# Side-chain replacements in a minibinder against a CdiI C-terminal domain-containing protein

The target was a CdiI C-terminal domain-containing protein from Pseudomonadota, and the sequence used may represent one domain of it. The binding site consisted mostly of loops, with contributions from strands and helices, and mixed hydrophobic side chains with polar groups and accessible backbone.

Target sequence: MSGKSEFLFDKVSEYDLVFIDVVGEPSPQLLRAKVRRVYSCGKCFDDFSLCSEIDFVQASMAWGNMALAVGDQAFLFLSTISGRLYEDCWHGHMVVEEIEGDLYAIFQHKEMWLNEDMPPLLRENSRPDPKNSHTTAVRFDAVESYLLSLIEKAGR

Starting minibinder, 66 residues: QPPPTEIDRIRLIAYGKDAVKYGLPELARGLRRVAQDPQLYRRSVRFLRENPQVTEEELLRFLKSQ

Predicted complex (target, then binder):
């Protein structure tokens, strides 16, 4: 598998990025989410309404992501096929969990994102995931700031 | 098994698109075959329904076995 330090830049360049709550599963592999924050738009819609509900196909393979379930929060990379929203198949979301009162994004595939190429901002704000010794938790605000910097760099 | 749905179709299209984008040429070729062969398409939909958390390696192994 490829896609080291440029991986997230390519994703923010090609997908819209939102932060969501998963609120339903209307059918298998189709999730319903409330959009809490919009970081970029223009690939799926001209604009996303805050707090709008969307339905999207959970296309992310297990190779780098935990499956989303109702009640989860996540950063989500979105595009469309035939008018239907879908998440990117390769790390299409990063689950966000509360750890000791603070929000963290969970990096599931340690070899892909958590190496010597990890941006210093993310590395300095990372900790072992107390629920899984093989994953790393990175503070939500650090991940958000980093992603916003990439979106700006991509001219979005 | 229920007939393929729009969601099943979108999953397979998305996998094919991303296999090309992320440089997985064997998987991309296998998924192109799926798009061109209705019986393979139906078998692939069944496989994905039975394996909702499929990995890249598992999907490629399935396609090669077909």
């Amino acid at each position: 598998m490829s896609g080291k330090s440029e991986f997230l830049f390519d994703k923010v360049s090609e997908y819209d990025l939102v932060f969501i709550d998963v609120v339903g599963e209307p059918s298998p592999q189709l999730l319903r989410a409330k959009v809490r924050r919009v970081y970029s738009c223009g690939k799926c819609f001209d604009d996303f309404s805050l707090c709008s509900e969307i339905d999207f196909v959970q296309a992310s393979m297990a190779w780098g992501n935990m499956a989303l379930a109702v009640g989860d929060q996540a950063f989500l990379f979105l595009s469309t096929i035939s008018g239907r929203l879908y998440e990117d198949c390769w790390h299409g979301h990063m689950v966000v969990e509360e750890i000791e009162g603070d929000l963290y994004a969970i990096f599931q595939h340690k070899e892909m994102w958590l190496n010597e190429d990890m941006p210093p901002l993310l590395r300095e704000n990372s900790r072992p995931d107390p629920k899984n010794s093989h994953t790393t938790a990175v503070r939500f605000d650090a991940v958000e700031s980093y992603l916003l910097s990439l979106i700006e760099k991509a001219g979005r | 098994q229920p007939p393929p749905t729009e969601i099943d179709r979108i999953r397979l299209i998305a996998y094919g698109k991303d296999a090309v984008k992320y440089g997985l040429p064997e998987l991309a070729r296998g998924l192109r075959r799926v798009a061109q062969d209705p019986q393979l398409y139906r078998r692939s939909v069944r496989f994905l329904r039975e394996n909702p958390q499929v990995t890249e390696e598992e999907l490629l192994r399935f396609l090669k076995s077909q």

Nothing was measured in the laboratory; every structure and effect came from computational prediction.

In the starting model, the binder's first helix ran from target Gln29, Leu30 and Val57, past Ile81 and Tyr86, to Cys89 and Trp90. A binder loop and the start of the fourth helix met target Met61, Ala62 and Trp63. Each candidate was made from the running best and compared with it.

## A14L/K21Y

With A14L/K21Y, the modelled interaction became much weaker. Binder Ala14 had rested against target Tyr86, and binder Lys21 had formed a salt bridge with target Glu14. The candidate could not be placed reliably, so crowding by leucine and loss of the charge pair remained only possible causes.

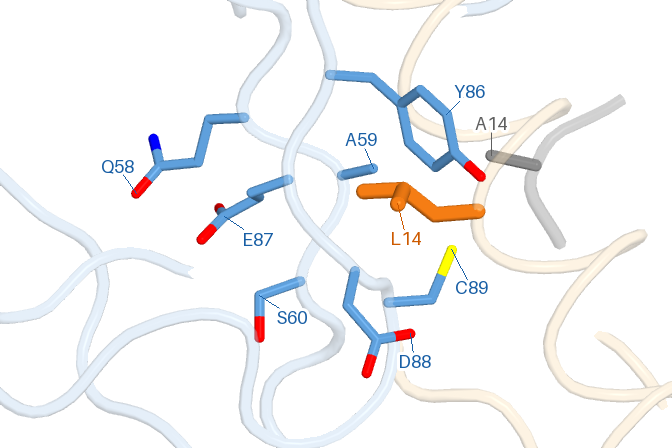
A14L overlaid on the earlier pose near target Tyr86 and Cys89, with the old side chain gray, the new one orange and target residues blue. Throughout, dashed lines are the polar contacts of just the one model drawn; the description keeps to bonds found in a majority of the models.

## R11T/V54I

R11T/V54I fell far short of the starting design in silico. Binder Arg11 had lain against target Gln29, while binder Val54 shared a backbone hydrogen bond with target Ala62. No dependable pose emerged. Threonine is shorter than arginine and less suited to helices, which may have contributed.

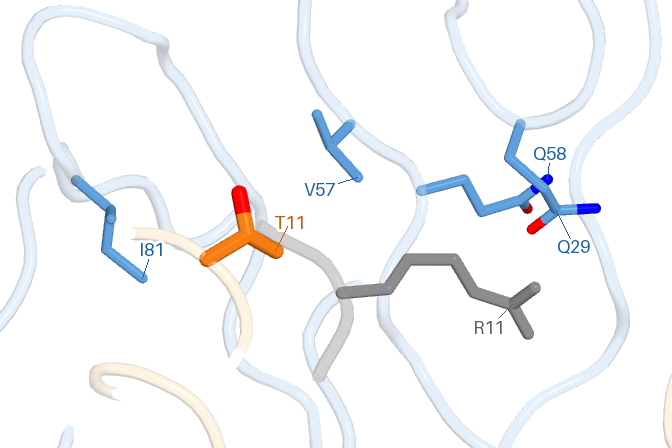
R11T superimposed on the earlier pose, beside target Gln29, Val57 and Gln58.

## I7V/E56P

I7V/E56P made the modelled interaction much stronger and became the running best. Binder Val7 kept isoleucine's contacts with target Gln29, Leu30 and Val57, and binder Pro56 retained target Met61 and Trp63 but not Trp90. Binder Arg11 and Leu59 gained packing against target Val57 and Met61, respectively, while binder Lys21 lost its packing against target Glu14.

Proline may have steadied the start of the fourth helix while removing a charge from a hydrophobic patch, although neither replacement was tested alone.

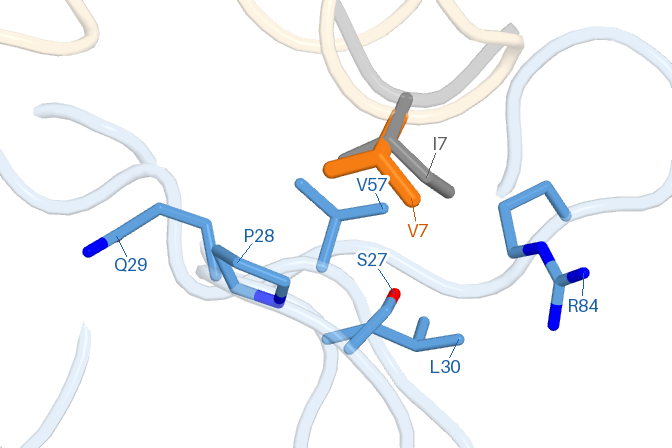
I7V beside target Gln29, Leu30 and Val57.

## A14T/Y22V

The A14T/Y22V candidate underperformed heavily in silico and had no reliable pose. Binder Ala14 had touched target Tyr86, and binder Tyr22 had hydrogen-bonded to target Asp88 and leaned on Trp90. Valine offers neither a ring nor a hydroxyl, and both new side chains are beta-branched, which could have strained the helix.

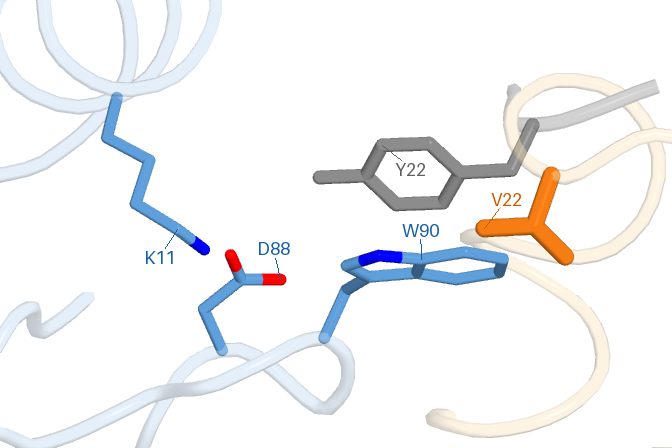
Y22V overlaid on the earlier pose, with target Lys11, Asp88 and Trp90.

## I10T/R11V

I10T/R11V greatly weakened the modelled interaction, leaving the binder's position uncertain. Binder Ile10 had sat among target Val57, Ile81 and Arg84, with binder Arg11 against target Gln29 and Val57. A polar threonine in that largely nonpolar patch, or valine's short reach, could account for the loss.

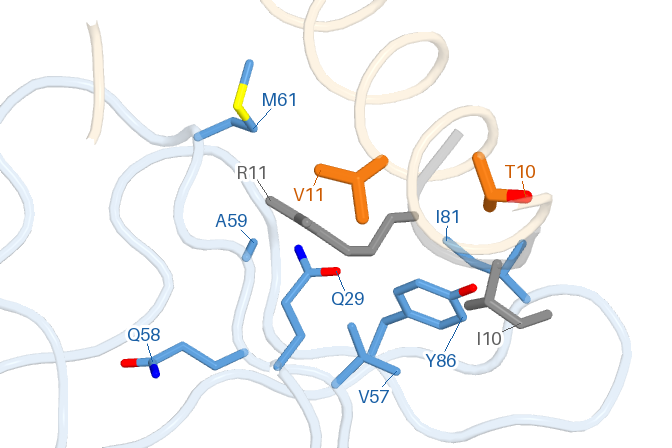
I10T and R11V near target Gln29, Val57, Ile81 and Tyr86.

## Q53H/V54P

Q53H/V54P outperformed the running best in silico, and both replacements were carried forward. Binder Gln53 had touched target Ala62, whereas histidine met target Gln58 and Ala67 and hydrogen-bonded to the Ser60 backbone. Binder Pro54 preserved the backbone bond to target Ala62. New hydrogen bonds also joined binder Arg11 to the target Gln58 backbone and binder Glu57 to target Trp63. A closer histidine fit, a stiffer loop or both may have helped.

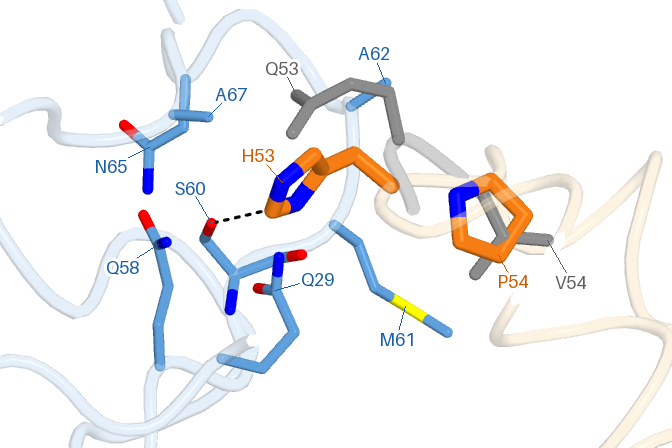
Q53H and V54P alongside target Gln58, Ser60, Ala62 and Ala67.

## D18F

D18F alone strengthened the modelled interaction and entered the running best. Binder Asp18 had hydrogen-bonded to the backbone of target Cys89 and Trp90, but lay close to the like charge of target Asp88. Phenylalanine instead packed against target Met61, Cys89 and Trp90. Relief of repulsion and a well-fitting nonpolar ring probably outweighed the lost bonds.

Elsewhere, binder Lys17 reached target Ile81, and binder His53 gained a backbone bond to target Ala62. Binder Lys21 lost a hydrogen bond to target Tyr15, and binder Pro56 and Glu57 loosened their contact with target Trp63.

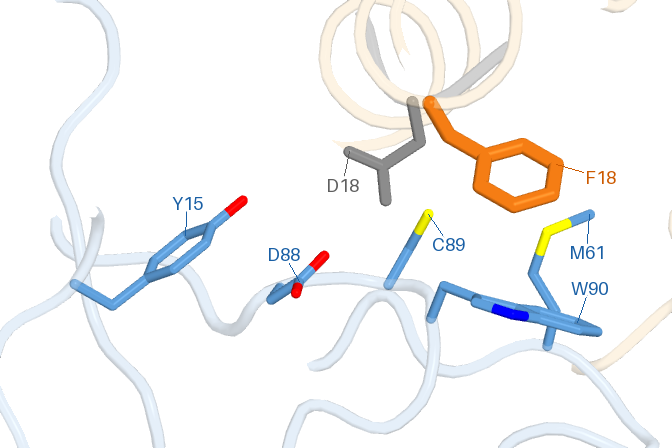
D18F among target Met61, Asp88, Cys89 and Trp90.

## A14Y/H53V

After A14Y/H53V, the modelled interaction was far weaker. Binder Tyr14 spread beyond target Tyr86 to Ala59, Ile81 and the Glu87 to Cys89 stretch, but binder Val7 lost target Leu30, and binder Ile10 lost target Val57 and Arg84. Binder Val53 also lacked histidine's hydrogen bonds to target Ser60 and Ala62. The bulky ring may have shifted the helix, though the loop change could have mattered as much.

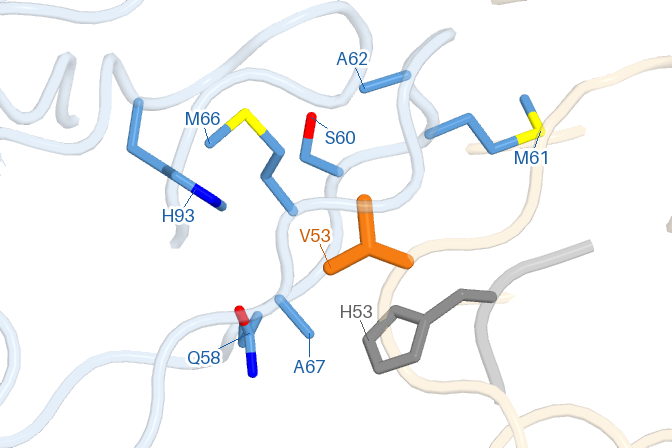
H53V near target Gln58, Ser60, Met61, Ala62 and Ala67.

## R11N/P54V

R11N/P54V underperformed by a wide margin in silico, with no trustworthy placement. Binder Arg11 had stretched across target Gln29, Val57 and Ala59 and bonded to the Gln58 backbone. Valine at binder position 54 had supported the bond to target Ala62 in earlier designs, so the shorter asparagine was the likelier cause.

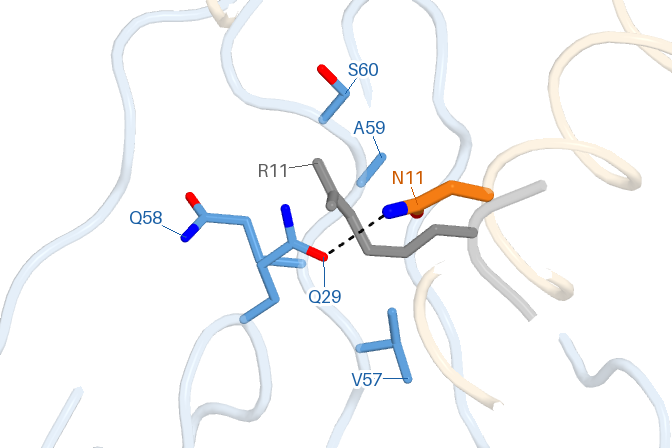
R11N facing target Gln29, Val57, Gln58 and Ala59.

## A14W/H53T

A14W/H53T produced a much weaker modelled interaction. Binder Trp14 touched target Ile81 and Tyr86 through Cys89, while binder Val7 and Ile10 lost the same contacts as with tyrosine. Binder Thr53 bonded to target Asn65 in place of Ser60 and Ala62. The repeated pattern suggested that a large ring at position 14 gained contacts at its neighbours' expense, although His53 was again replaced alongside it.

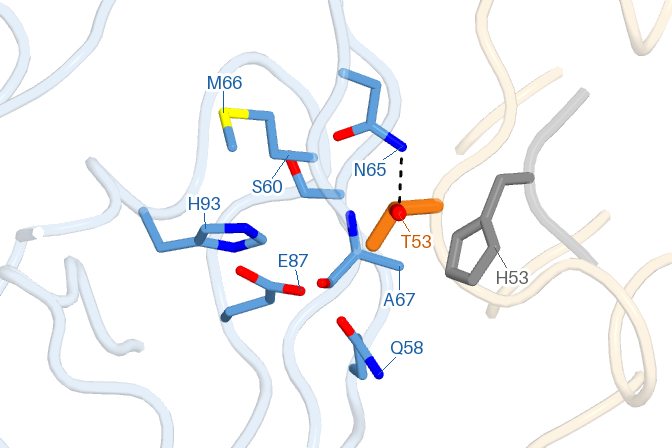
H53T beside target Gln58, Ser60, Asn65 and Ala67.

## T55A/E57V

T55A/E57V left the modelled interaction essentially unchanged and was not retained. Binder Ala55 kept threonine's contact with target Trp63 but lost Ala62. Valine at binder position 57 rested on the same tryptophan, which glutamate had only grazed. These changes were either minor or offset each other.

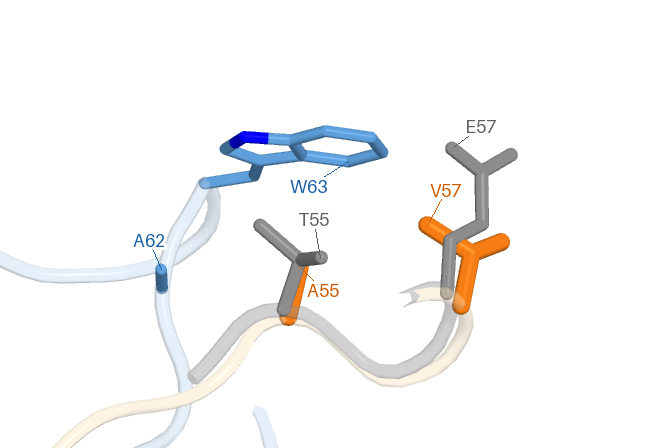
T55A and E57V next to target Ala62 and Trp63.

## I10T/T55L

The I10T/T55L pair greatly underperformed the running best in silico and yielded no settled pose. Binder Ile10 had nestled among target Val57, Ile81, Arg84 and Tyr86, and binder Thr55 had touched target Ala62 and Trp63. Another large loss involving I10T pointed toward a need for hydrophobic bulk there, without excluding an effect of leucine.

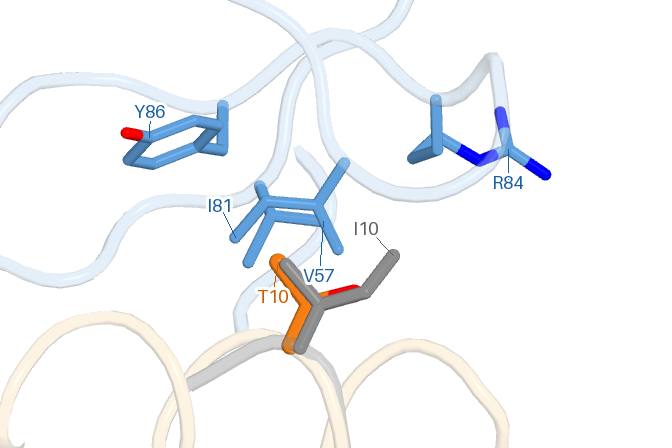
I10T superimposed on the earlier pose, among target Val57, Ile81, Arg84 and Tyr86.

## E57Y

E57Y performed about the same as the running best in silico, so glutamate stayed. Binder Glu57 had only brushed target Trp63, and tyrosine found no lasting partner, as might be expected at the interface rim. Binder Arg11 lost its bond to the target Gln58 backbone without evident cost.

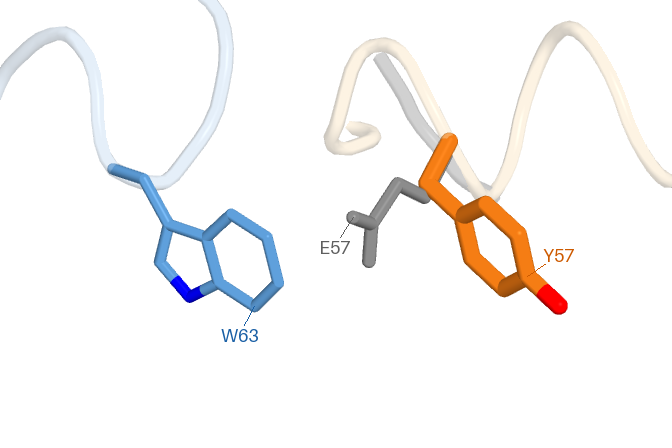
E57Y shown with target Trp63.

## R9E/Y15L

With R9E/Y15L, the modelled interaction got weaker. Binder Arg9 had hydrogen-bonded to target Ser82, whereas glutamate made no persistent contact. Binder Leu15 still met target Met61 and Cys89 but lost tyrosine's packing and backbone bond at Ala59. Binder Arg11 also lost its bond to target Gln58. Either replacement could have been responsible.

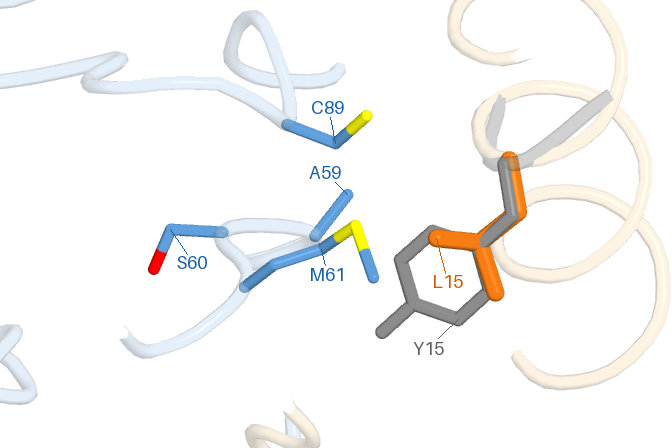
Y15L near target Ala59, Ser60, Met61 and Cys89.

## Y15A/K21E

Y15A/K21E sharply weakened the modelled interaction, and the binder could not be positioned with confidence. Alanine removed the binder ring that had covered target Ala59, Met61 and Cys89. Glutamate reversed the charge of binder Lys21, plausibly turning its salt bridge with target Glu14 into repulsion.

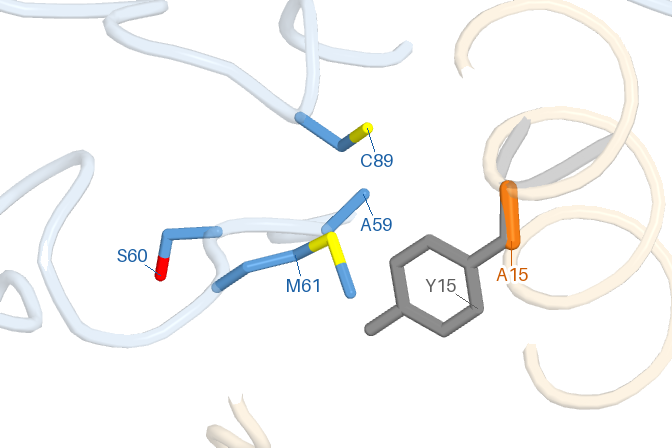
Y15A overlaid on the earlier pose, with target Ala59, Met61 and Cys89.

## R9L/F18Y

R9L/F18Y underperformed severely in silico. Binder Leu9 gave up the hydrogen bond to target Ser82. Binder Tyr18 kept target Cys89 and Trp90 but exchanged Met61 for His91. The added hydroxyl may have drawn the ring away from the methionine, though its effect was not separated from that of R9L.

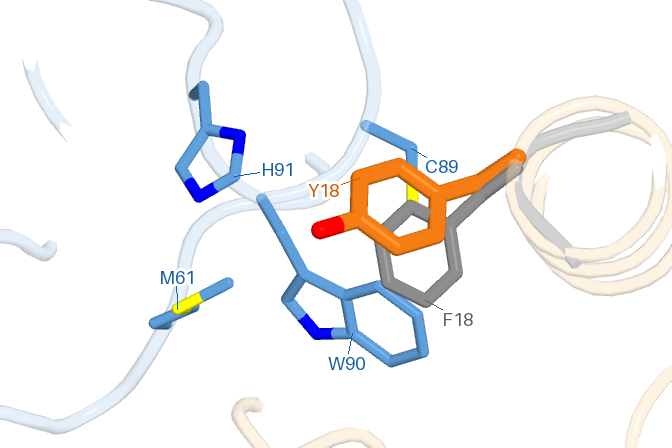
F18Y among target Met61, Cys89, Trp90 and His91.

## Y15W/K21H

For Y15W/K21H, the modelled interaction was weaker. Binder Trp15 reproduced tyrosine's contacts with target Ala59, Met61 and Cys89, including the backbone hydrogen bond. Binder His21 touched target Met1 and lacked lysine's salt bridge to target Glu14, making the missing charge pair the more apparent explanation.

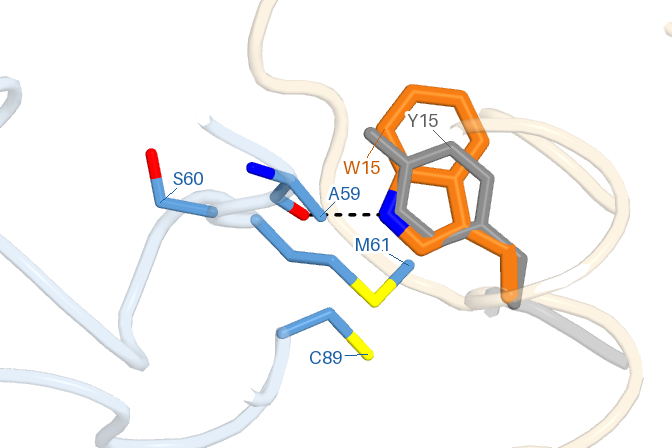
Y15W beside target Ala59, Ser60, Met61 and Cys89.

## R11E/E57S

The R11E/E57S candidate trailed far behind the running best in silico and lacked a credible pose. Binder position 57, at the edge of target Trp63, had tolerated other replacements. The loss therefore more likely arose at binder position 11, where a shorter, acidic side chain replaced the arginine spanning target Gln29, Val57 and Ala59.

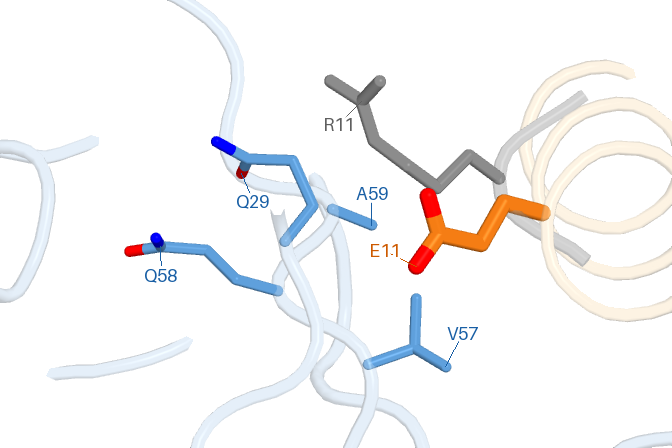
R11E laid over the earlier pose, near target Gln29, Val57, Gln58 and Ala59.

## V7F/H53Q

V7F/H53Q underperformed in silico. Binder Phe7 kept valine's partners and added target Arg84. Binder Gln53 still hydrogen-bonded to target Ser60, but traded histidine's bonds with the Ser60 and Ala62 backbone for one with the Asn65 backbone. Binder Tyr15 also lost its bond to target Ala59. The altered hydrogen bonding may have cost more than the larger ring supplied.

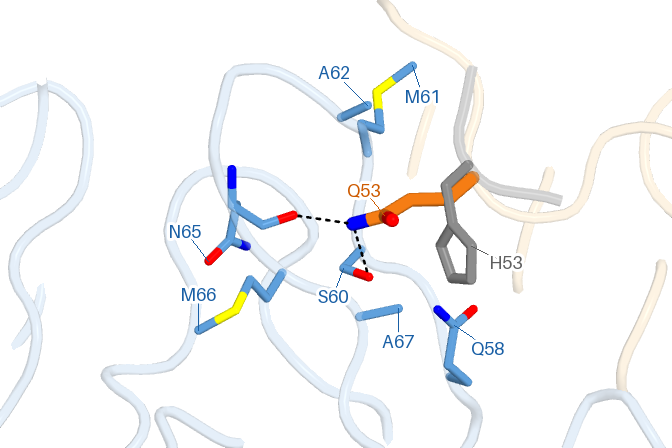
H53Q alongside target Ser60, Met61, Ala62, Asn65 and Ala67.

## The resulting design and the target's preferences

The best design overall carried I7V/D18F/Q53H/V54P/E56P. It far outperformed the start in silico, and its interface was predicted with confidence.

Final sequence: QPPPTEVDRIRLIAYGKFAVKYGLPELARGLRRVAQDPQLYRRSVRFLRENPHPTPEELLRFLKSQ

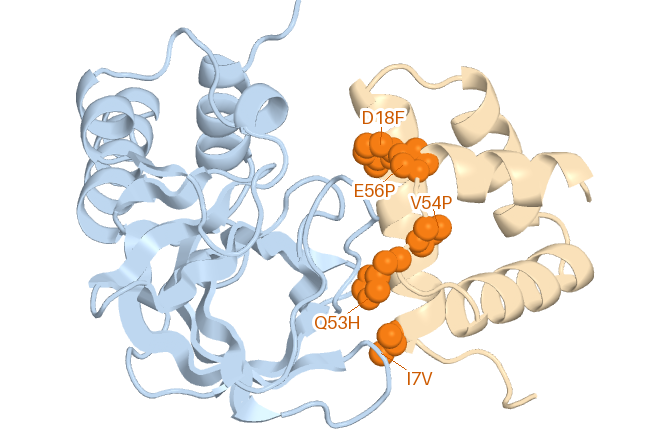
The whole final complex, with the target pale blue, the binder pale orange and side chains that differ from the start as orange spheres.

Because most replacements came in pairs, preferences at single positions were largely inferred. Along the binder's first helix, the predictions favored a compact aliphatic residue at position 7 by target Leu30, hydrophobic isoleucine at 10 by target Val57 and Ile81, and a long arginine at 11 across target Gln29 and Ala59. They also favored a small alanine at 14 against target Tyr86, an aromatic hydrogen-bond donor at 15 by target Ala59, phenylalanine at 18 on target Met61 and Trp90, and a positive charge at 21 opposite target Glu14. Binder Arg9 and Tyr22 appeared worth keeping.

In the binder's second contact region, the predictions favored His53 and Pro54 bonded to the backbone of target Ser60 to Ala62, with binder Pro56 against target Met61. Binder position 57 was permissive. The changes they disfavored were added bulk at 14, shorter side chains at 10, 11 or 15, an acid or hydroxyl at 18, and loss of the positive charge at 21. Extra contacts brought no predicted advantage when helix packing or the loop's backbone bonds were lost alongside them.